Reading the Interface Between a Minibinder and a 2Fe-2S Domain

The binder covers a surface made mostly of loops on a bacterial 2Fe-2S iron-sulfur cluster binding domain-containing protein. One stretch is rich in cysteine, another presents valine and leucine side chains, and charged residues lie nearby.

Target sequence: MLPPGSLHLERFRAPDRPGLPPSDGGFEVELRRTGTTLRVPPDRTLLDVVREAVPGVPSSCEQGVCGTCETKVLAGTPDHHDVLLTDEEREEGTTMMICVGRSRSARPTLDL

Starting binder, a helical design of 68 residues: NRPRELKKKMISQLMQSEEGRRAFEAFNENGSLNRPPSPETREIVREILGRGFRFHEKLKRFLEKILQ

Co-folded model of the target and the binder:
């Protein structure tokens, strides 16, 4: 019998650190008005993940140009990849293009 | 803010076209448009630039490239 007391070994993993994103390049997003928190894995866009919970979220170019996916950021630090916001708007961090943008914080909050 | 919404609407007009999307993709990849823009696309961009909006530098370079 390999491990007696297998219950002690079932959950062995390092806990996530609060306030920092997981090391795998993903993050969590809180949708304030919807009332849920979603995991955005590194291989999926924020827009696609959010659309599973909020199907009416608008988009058009999905290339970070047209601004149709612009979403107000209530908390956290966006990782901007758009070409629409000016440098000043990016530094303010109060809005982002969710079709291409990600997060530098572990759990940003969006006004969705 | 109405000026920001107008900016987004006008850029969206450009990007709803296949030509606009392909032009940006080529510009983003290579710094060139790969094909001459149509007169219609050039007119849309001329109108956008004529409004005096502020742009991120890369977007401004893209729009100006269309008018060259």
């Amino acid at each position: 019998m390999l491990p007696p007391g297998s219950l002690h070994l079932e959950r062995f993993r390092a806990p996530d650190r609060p306030g920092l994103p997981p090391s795998d390049g993903g993050f969590e997003v809180e949708l304030r008005r919807t009332g849920t928190t979603l995991r955005v894995p590194p291989d999926r866009t924020l827009l696609d993940v959010v659309r599973e919970a909020v199907p009416g979220v608008p988009s058009s170019c999905e290339q970070g140009v047209c601004g149709t996916c612009e979403t107000k950021v209530l908390a956290g630090t966006p990782d901007h990849h758009d070409v629409l916001l000016t440098d000043e708007e990016r530094e303010e961090g109060t809005t982002m293009m969710i079709c291409v943008g990600r997060s530098r914080s572990a759990r940003p909050t969006l006004d969705l | 803010n109405r000026p920001r919404e107008l900016k987004k609407k006008m850029i969206s007009q450009l990007m709803q076209s296949e030509e606009g999307r392909r032009a940006f993709e080529a510009f983003n990849e290579n710094g060139s448009l790969n094909r001459p823009p149509s007169p219609e696309t050039r007119e849309i961009v001329r109108e956008i630039l004529g409004r005096g909006f502020r742009f991120h530098e890369k977007l401004k370079r893209f729009l100006e490239k269309i008018l060259q």

Every structure and outcome here is computed, so a verdict on binding describes a predicted interface and rests on no experiment. Each trial mutates the parent sequence, meaning the best design so far, and is compared with it.

1. What does K7E+F55G do to the starting design? It ranks about the same, and the parent sequence is kept. Binder K7, in helix 1, rests against target L84, whereas E7 finds no lasting partner. Loop residue F55 only grazes target T86, and G55 stays similarly marginal. Other contacts shift: binder R4, for example, loses its salt bridge to target E70, while binder R4 and S12 gain hydrogen bonds to the backbone of target L84 and C66, respectively. The gains and losses may cancel.

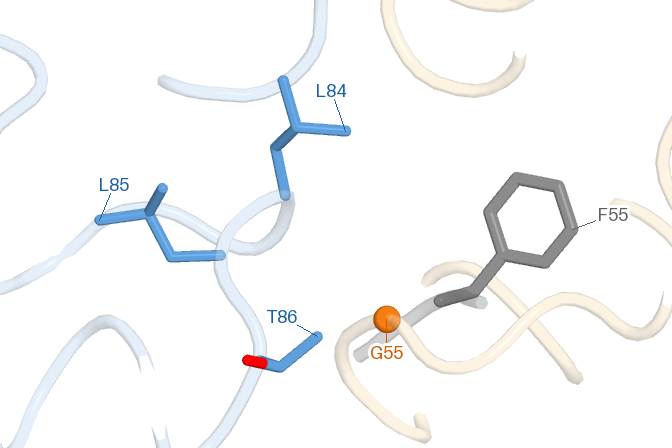
F55G near target L84, L85 and T86, with the old side chain in gray, the new residue in orange and the target in blue. Only one of the repeated predictions is pictured each time, with dashes for its possible hydrogen bonds; some don't hold up in repeat predictions, and the text doesn't count them.

2. How does L59I fare? The variant ranks worse and is dropped. Binder L59, in helix 4, nestles against target V83 and L84, but with isoleucine the binder cannot be placed reliably. Isoleucine is just as large and hydrophobic but branches closer to the backbone, which suggests that this patch is sensitive to shape.

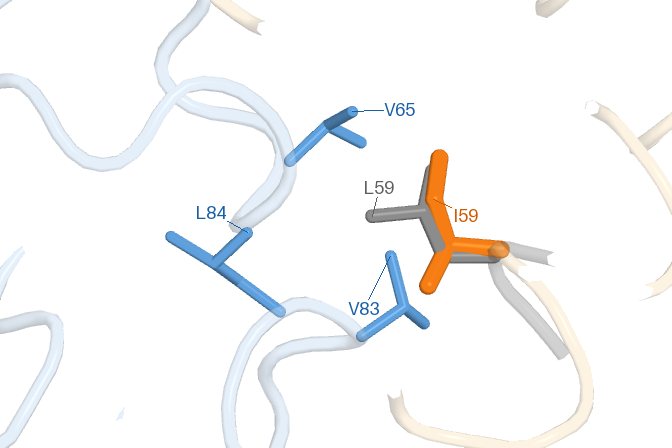
L59I beside target V65, V83 and L84.

3. What follows from R21S, in helix 2? The ranking hardly moves, so the mutation is not kept. Binder R21 just brushes target Q63, and S21 forms a hydrogen bond with it. Such a bond may add little when both partners could otherwise bond to water.

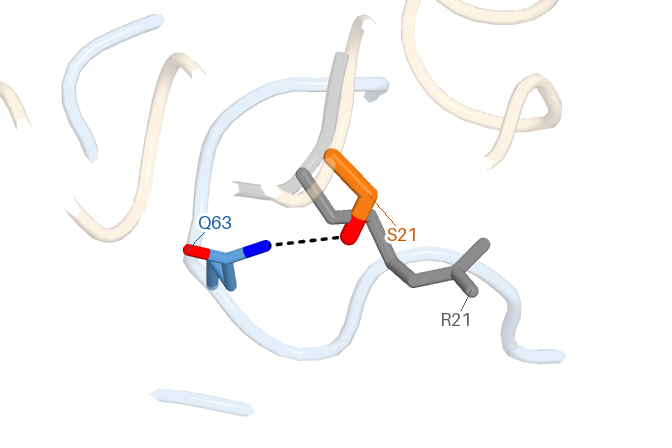
R21S next to target Q63.

4. What is the effect of L59F? A weaker binder is expected, and L59 stays. Leucine's fit against target V83 and L84 gives way to an uncertain binding mode. A flat, bulky ring seems no substitute for leucine, so hydrophobicity alone is probably not enough here.

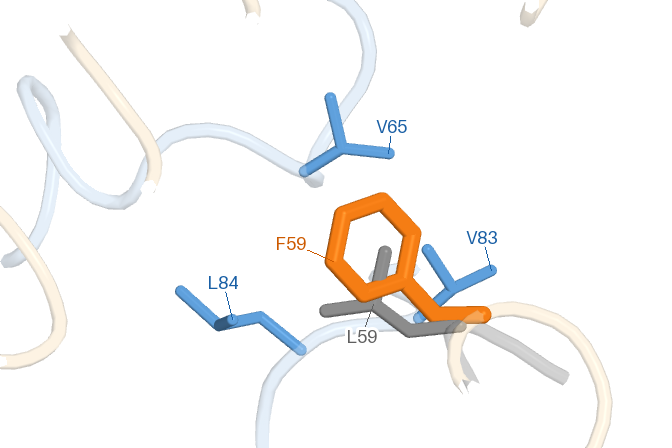
L59F with target V65, V83 and L84.

5. Where does R4H+R54K rank? It ranks far better and becomes the parent sequence. In helix 1, binder R4 forms salt bridges with target E70 and E89, while H4 lies against E70 and hydrogen-bonds to it. In the loop, binder R54 pairs with target E88, while K54 merely skims target T86. The design thus improves while giving up salt bridges. A compact histidine may suit the space by E70 better than a long, flexible arginine, but neither mutation is tested alone, so the credit belongs to the pair.

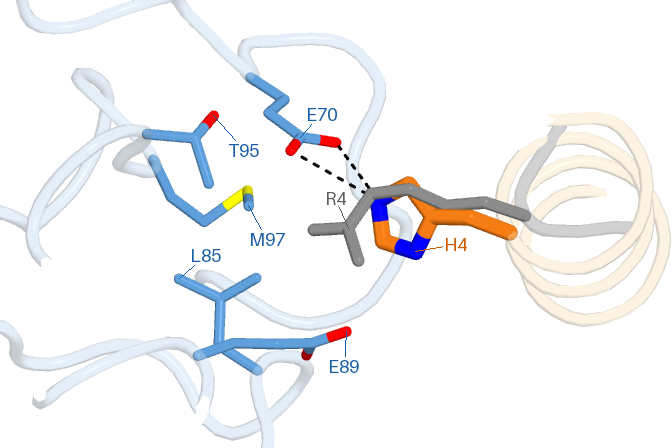
R4H among target E70, L85, E89, T95 and M97.

6. What happens when K7R is added? This variant is expected to be a weaker binder and is set aside. In the current parent sequence, K7 hydrogen-bonds to the backbone of target L84. R7 keeps that bond and adds a salt bridge to target E89. Meanwhile binder I11 gains contact with target L84, and binder H4 shifts its packing from target E70 to E89. Disturbing H4 may cost more than the new contacts repay.

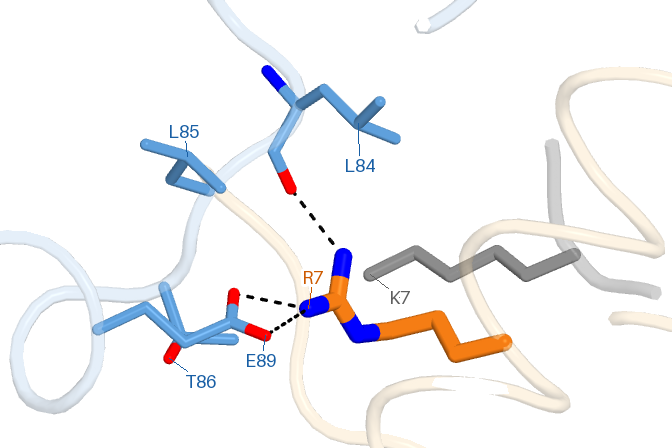
K7R alongside target L84, L85, T86 and E89.

7. How does the design respond to K8L, in helix 1? It ranks far worse, so K8 remains. Binder K8 lays its hydrocarbon stem against target G67 and L84 and forms a salt bridge with target E70. The leucine variant has no dependable placement. Leucine offers nonpolar surface without the charged tip, suggesting that the pairing with E70 matters.

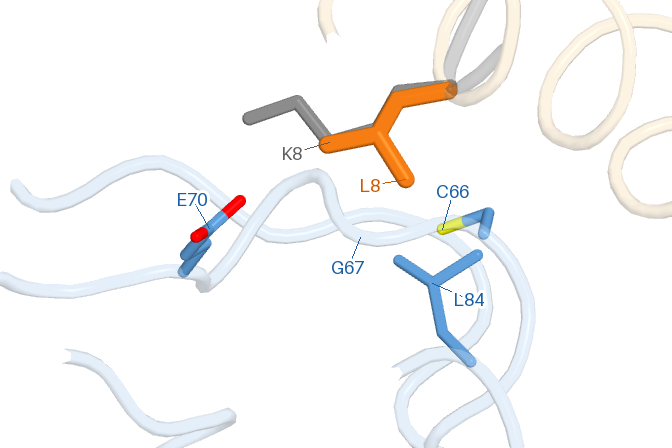
K8L laid onto the earlier design's pose, with target C66, G67, E70 and L84.

8. What comes of K7I+L59W? The result is expected to be a much weaker binder and is discarded. The mutations replace binder K7, which bonds to the backbone of target L84, and binder L59, which sits on target V83 and L84. No trustworthy complex emerges. Given the earlier results at position 59, an oversized tryptophan is a plausible cause, though K7I may contribute.

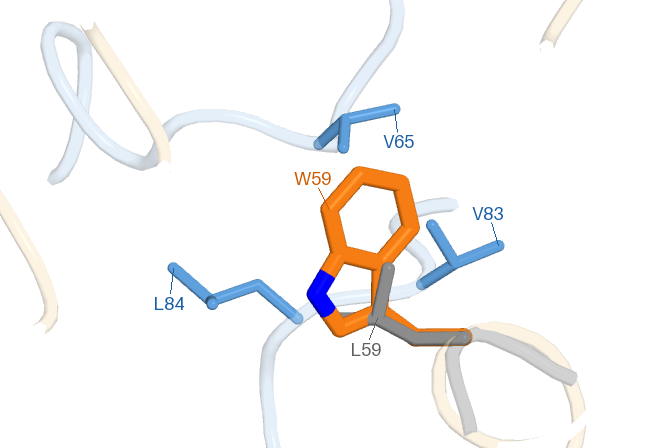
L59W overlaid on the earlier design's pose, near target V65, V83 and L84.

9. How does H56M+L59K compare with the parent sequence? It ranks far worse, and neither mutation is kept. Binder H56, in the loop before helix 4, leans on target V83 and hydrogen-bonds to target R90. The variant's position on the target is unresolved. Methionine lacks histidine's polar ring, and lysine would bring a charge to the nonpolar spot that binder L59 occupies, so either could be responsible.

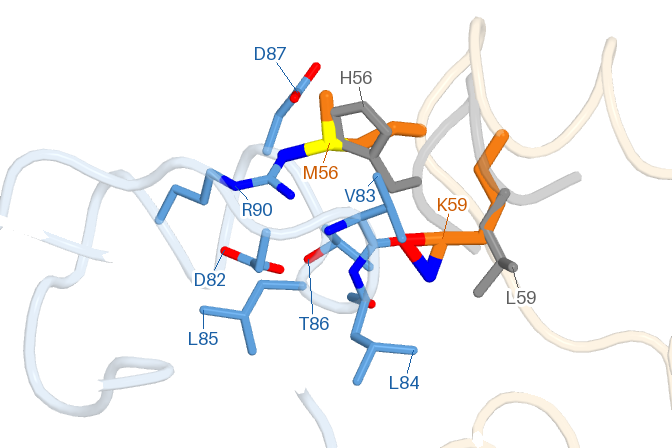
H56M+L59K by the target stretch from D82 to D87, and R90.

10. What does K8S do? A much weaker binder is expected, leaving the parent sequence unchanged. No clear binding mode replaces the one in which binder K8 meets target G67, L84 and E70. Serine is polar, but it is uncharged and probably too short to cover the same ground.

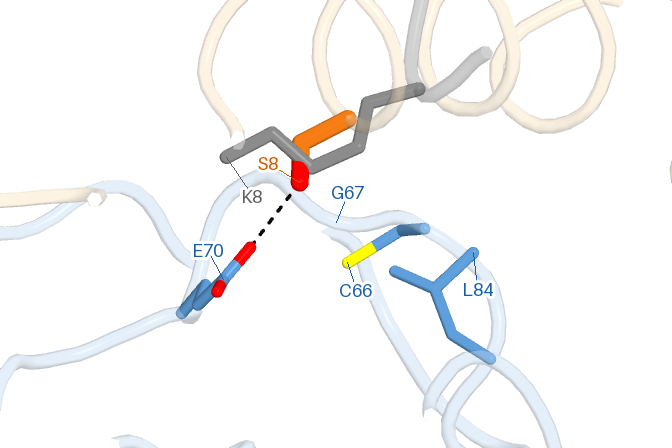
K8S with target C66, G67, E70 and L84.

11. What is the outcome of H56S? It ranks better and joins R4H+R54K in the parent sequence. Binder H56's contacts with target V83 and R90 are exchanged for a hydrogen bond from S56 to the backbone of V83. Binder K7 also loses its bond to the backbone of target L84. A small hydroxyl side chain may let the binder's loop settle more comfortably against the target's main chain.

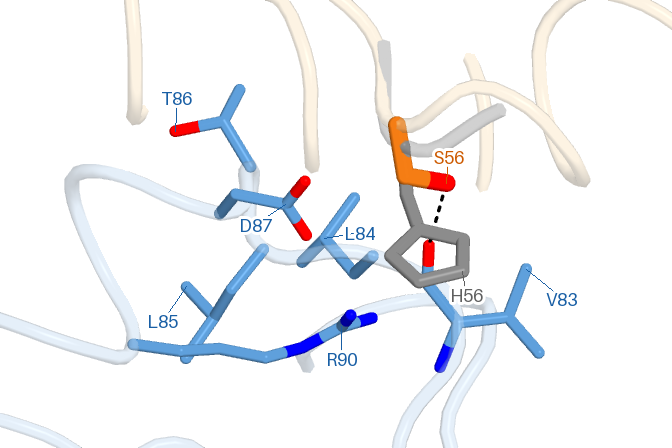
H56S beside the target stretch from V83 to D87, and R90.

12. How does S32L+T41I turn out? The pair ranks far worse and is not carried forward. Neither binder S32, in a loop, nor binder T41, in helix 3, touches the target consistently, yet the variant cannot be positioned with confidence. The contacts do not explain this, though an effect on the binder's own fold is possible.

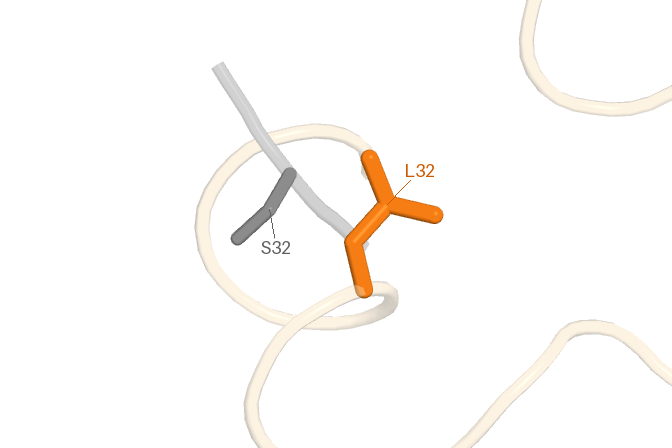
S32L laid onto the earlier design's pose, with no target residue close enough to draw.

13. What changes with S56P? The design is expected to be a weaker binder, so S56 stays. Binder P56 presses against target L84 and L85, but serine's hydrogen bond to the backbone of target V83 is gone. Proline cannot donate such a bond and also restricts the loop's shape, and either effect may outweigh the added packing.

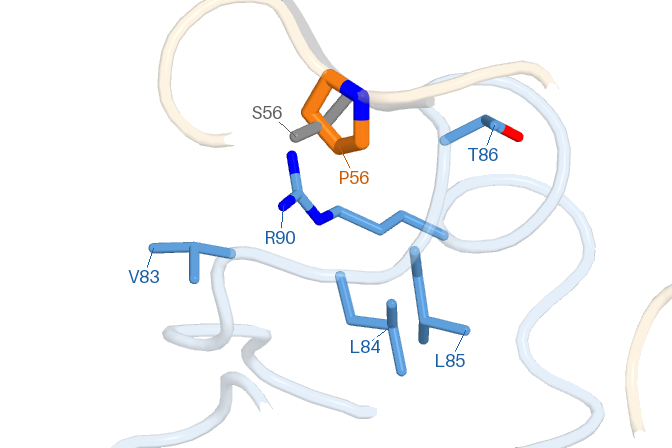
S56P near target V83, L84, L85, T86 and R90.

14. Where does S56M+K58V stand? It ranks far worse, and the parent sequence holds. Binder S56 bonds to the backbone of target V83, and binder K58, in helix 4, lies against that same residue. The variant yields no reliable arrangement. Both contacts may suffer, but methionine at position 56 appears only in paired mutations, so its own effect is unknown.

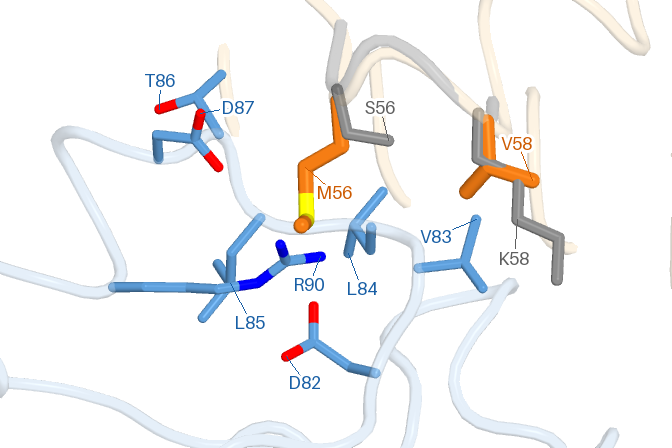
S56M+K58V overlaid on the earlier design's pose, with target D82 to D87 and R90.

15. What results from K54S? The variant ranks worse, and K54 is retained. Lysine and serine at this binder loop position both make only glancing contact with target T86, so direct contacts leave the difference unexplained. A positive charge may help at longer range near the target's acidic residues.

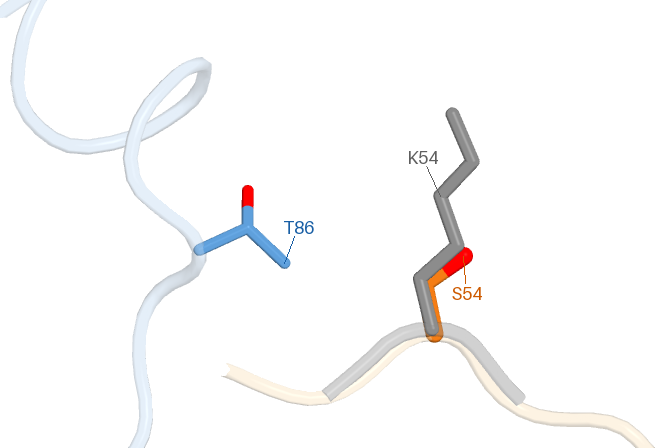
K54S next to target T86.

16. How does K8Q perform? It is expected to be a much weaker binder and is rejected. Glutamine has more reach than serine and can form hydrogen bonds, yet the complex again becomes uncertain. Leucine, serine and glutamine all lack a positive charge, supporting the inference that binder K8 is valuable for its salt bridge to target E70, together with its fit along target G67 and L84.

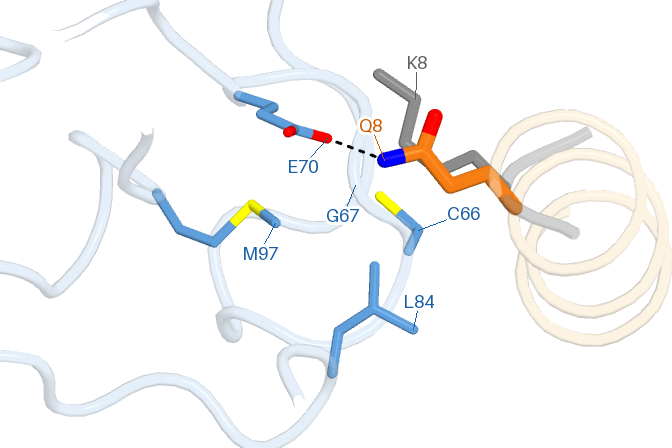
K8Q among target C66, G67, E70, L84 and M97.

The best design overall comes from trial 11. It carries R4H+R54K+H56S and ranks far better than the start, with a confidently predicted interface.

Final sequence: NRPHELKKKMISQLMQSEEGRRAFEAFNENGSLNRPPSPETREIVREILGRGFKFSEKLKRFLEKILQ

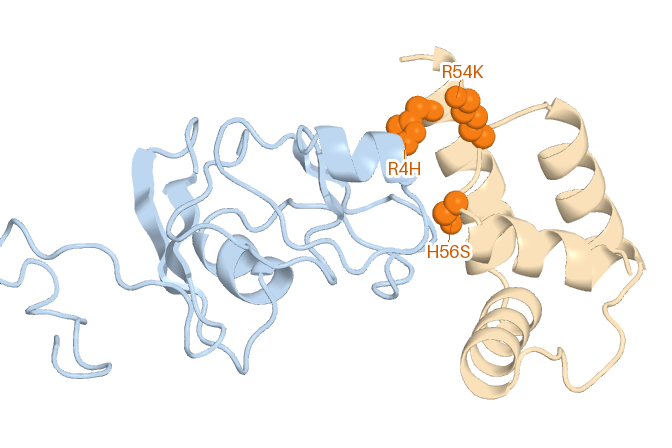
The whole final complex, with the target in pale blue, the binder in pale orange and the side chains changed by R4H+R54K+H56S as orange spheres.

The predictions favor a binder that engages target E70 from helix 1 and covers target V83 and L84 from helix 4 and the loop before it. On the binder, that means lysine at position 8 for reach and charge, leucine at 59 for nonpolar fit, and a small hydrogen-bond donor, serine, at 56. Histidine at 4 and lysine at 54 are favored as a pair, and lysine is preferred to arginine at 7. Binder I11, M15 and F24 supply hydrophobic contact around target V65, and binder K58 rests on target V83, although no trial isolates their contributions.

The predictions disfavor neutral replacements for binder K8, isoleucine or phenylalanine at 59, proline at 56, serine at 54, and the hydrophobic pair S32L+T41I away from the interface. They also give no reason to add salt bridges or hydrogen bonds for their own sake, since a new contact can leave the ranking unchanged or accompany a worse one.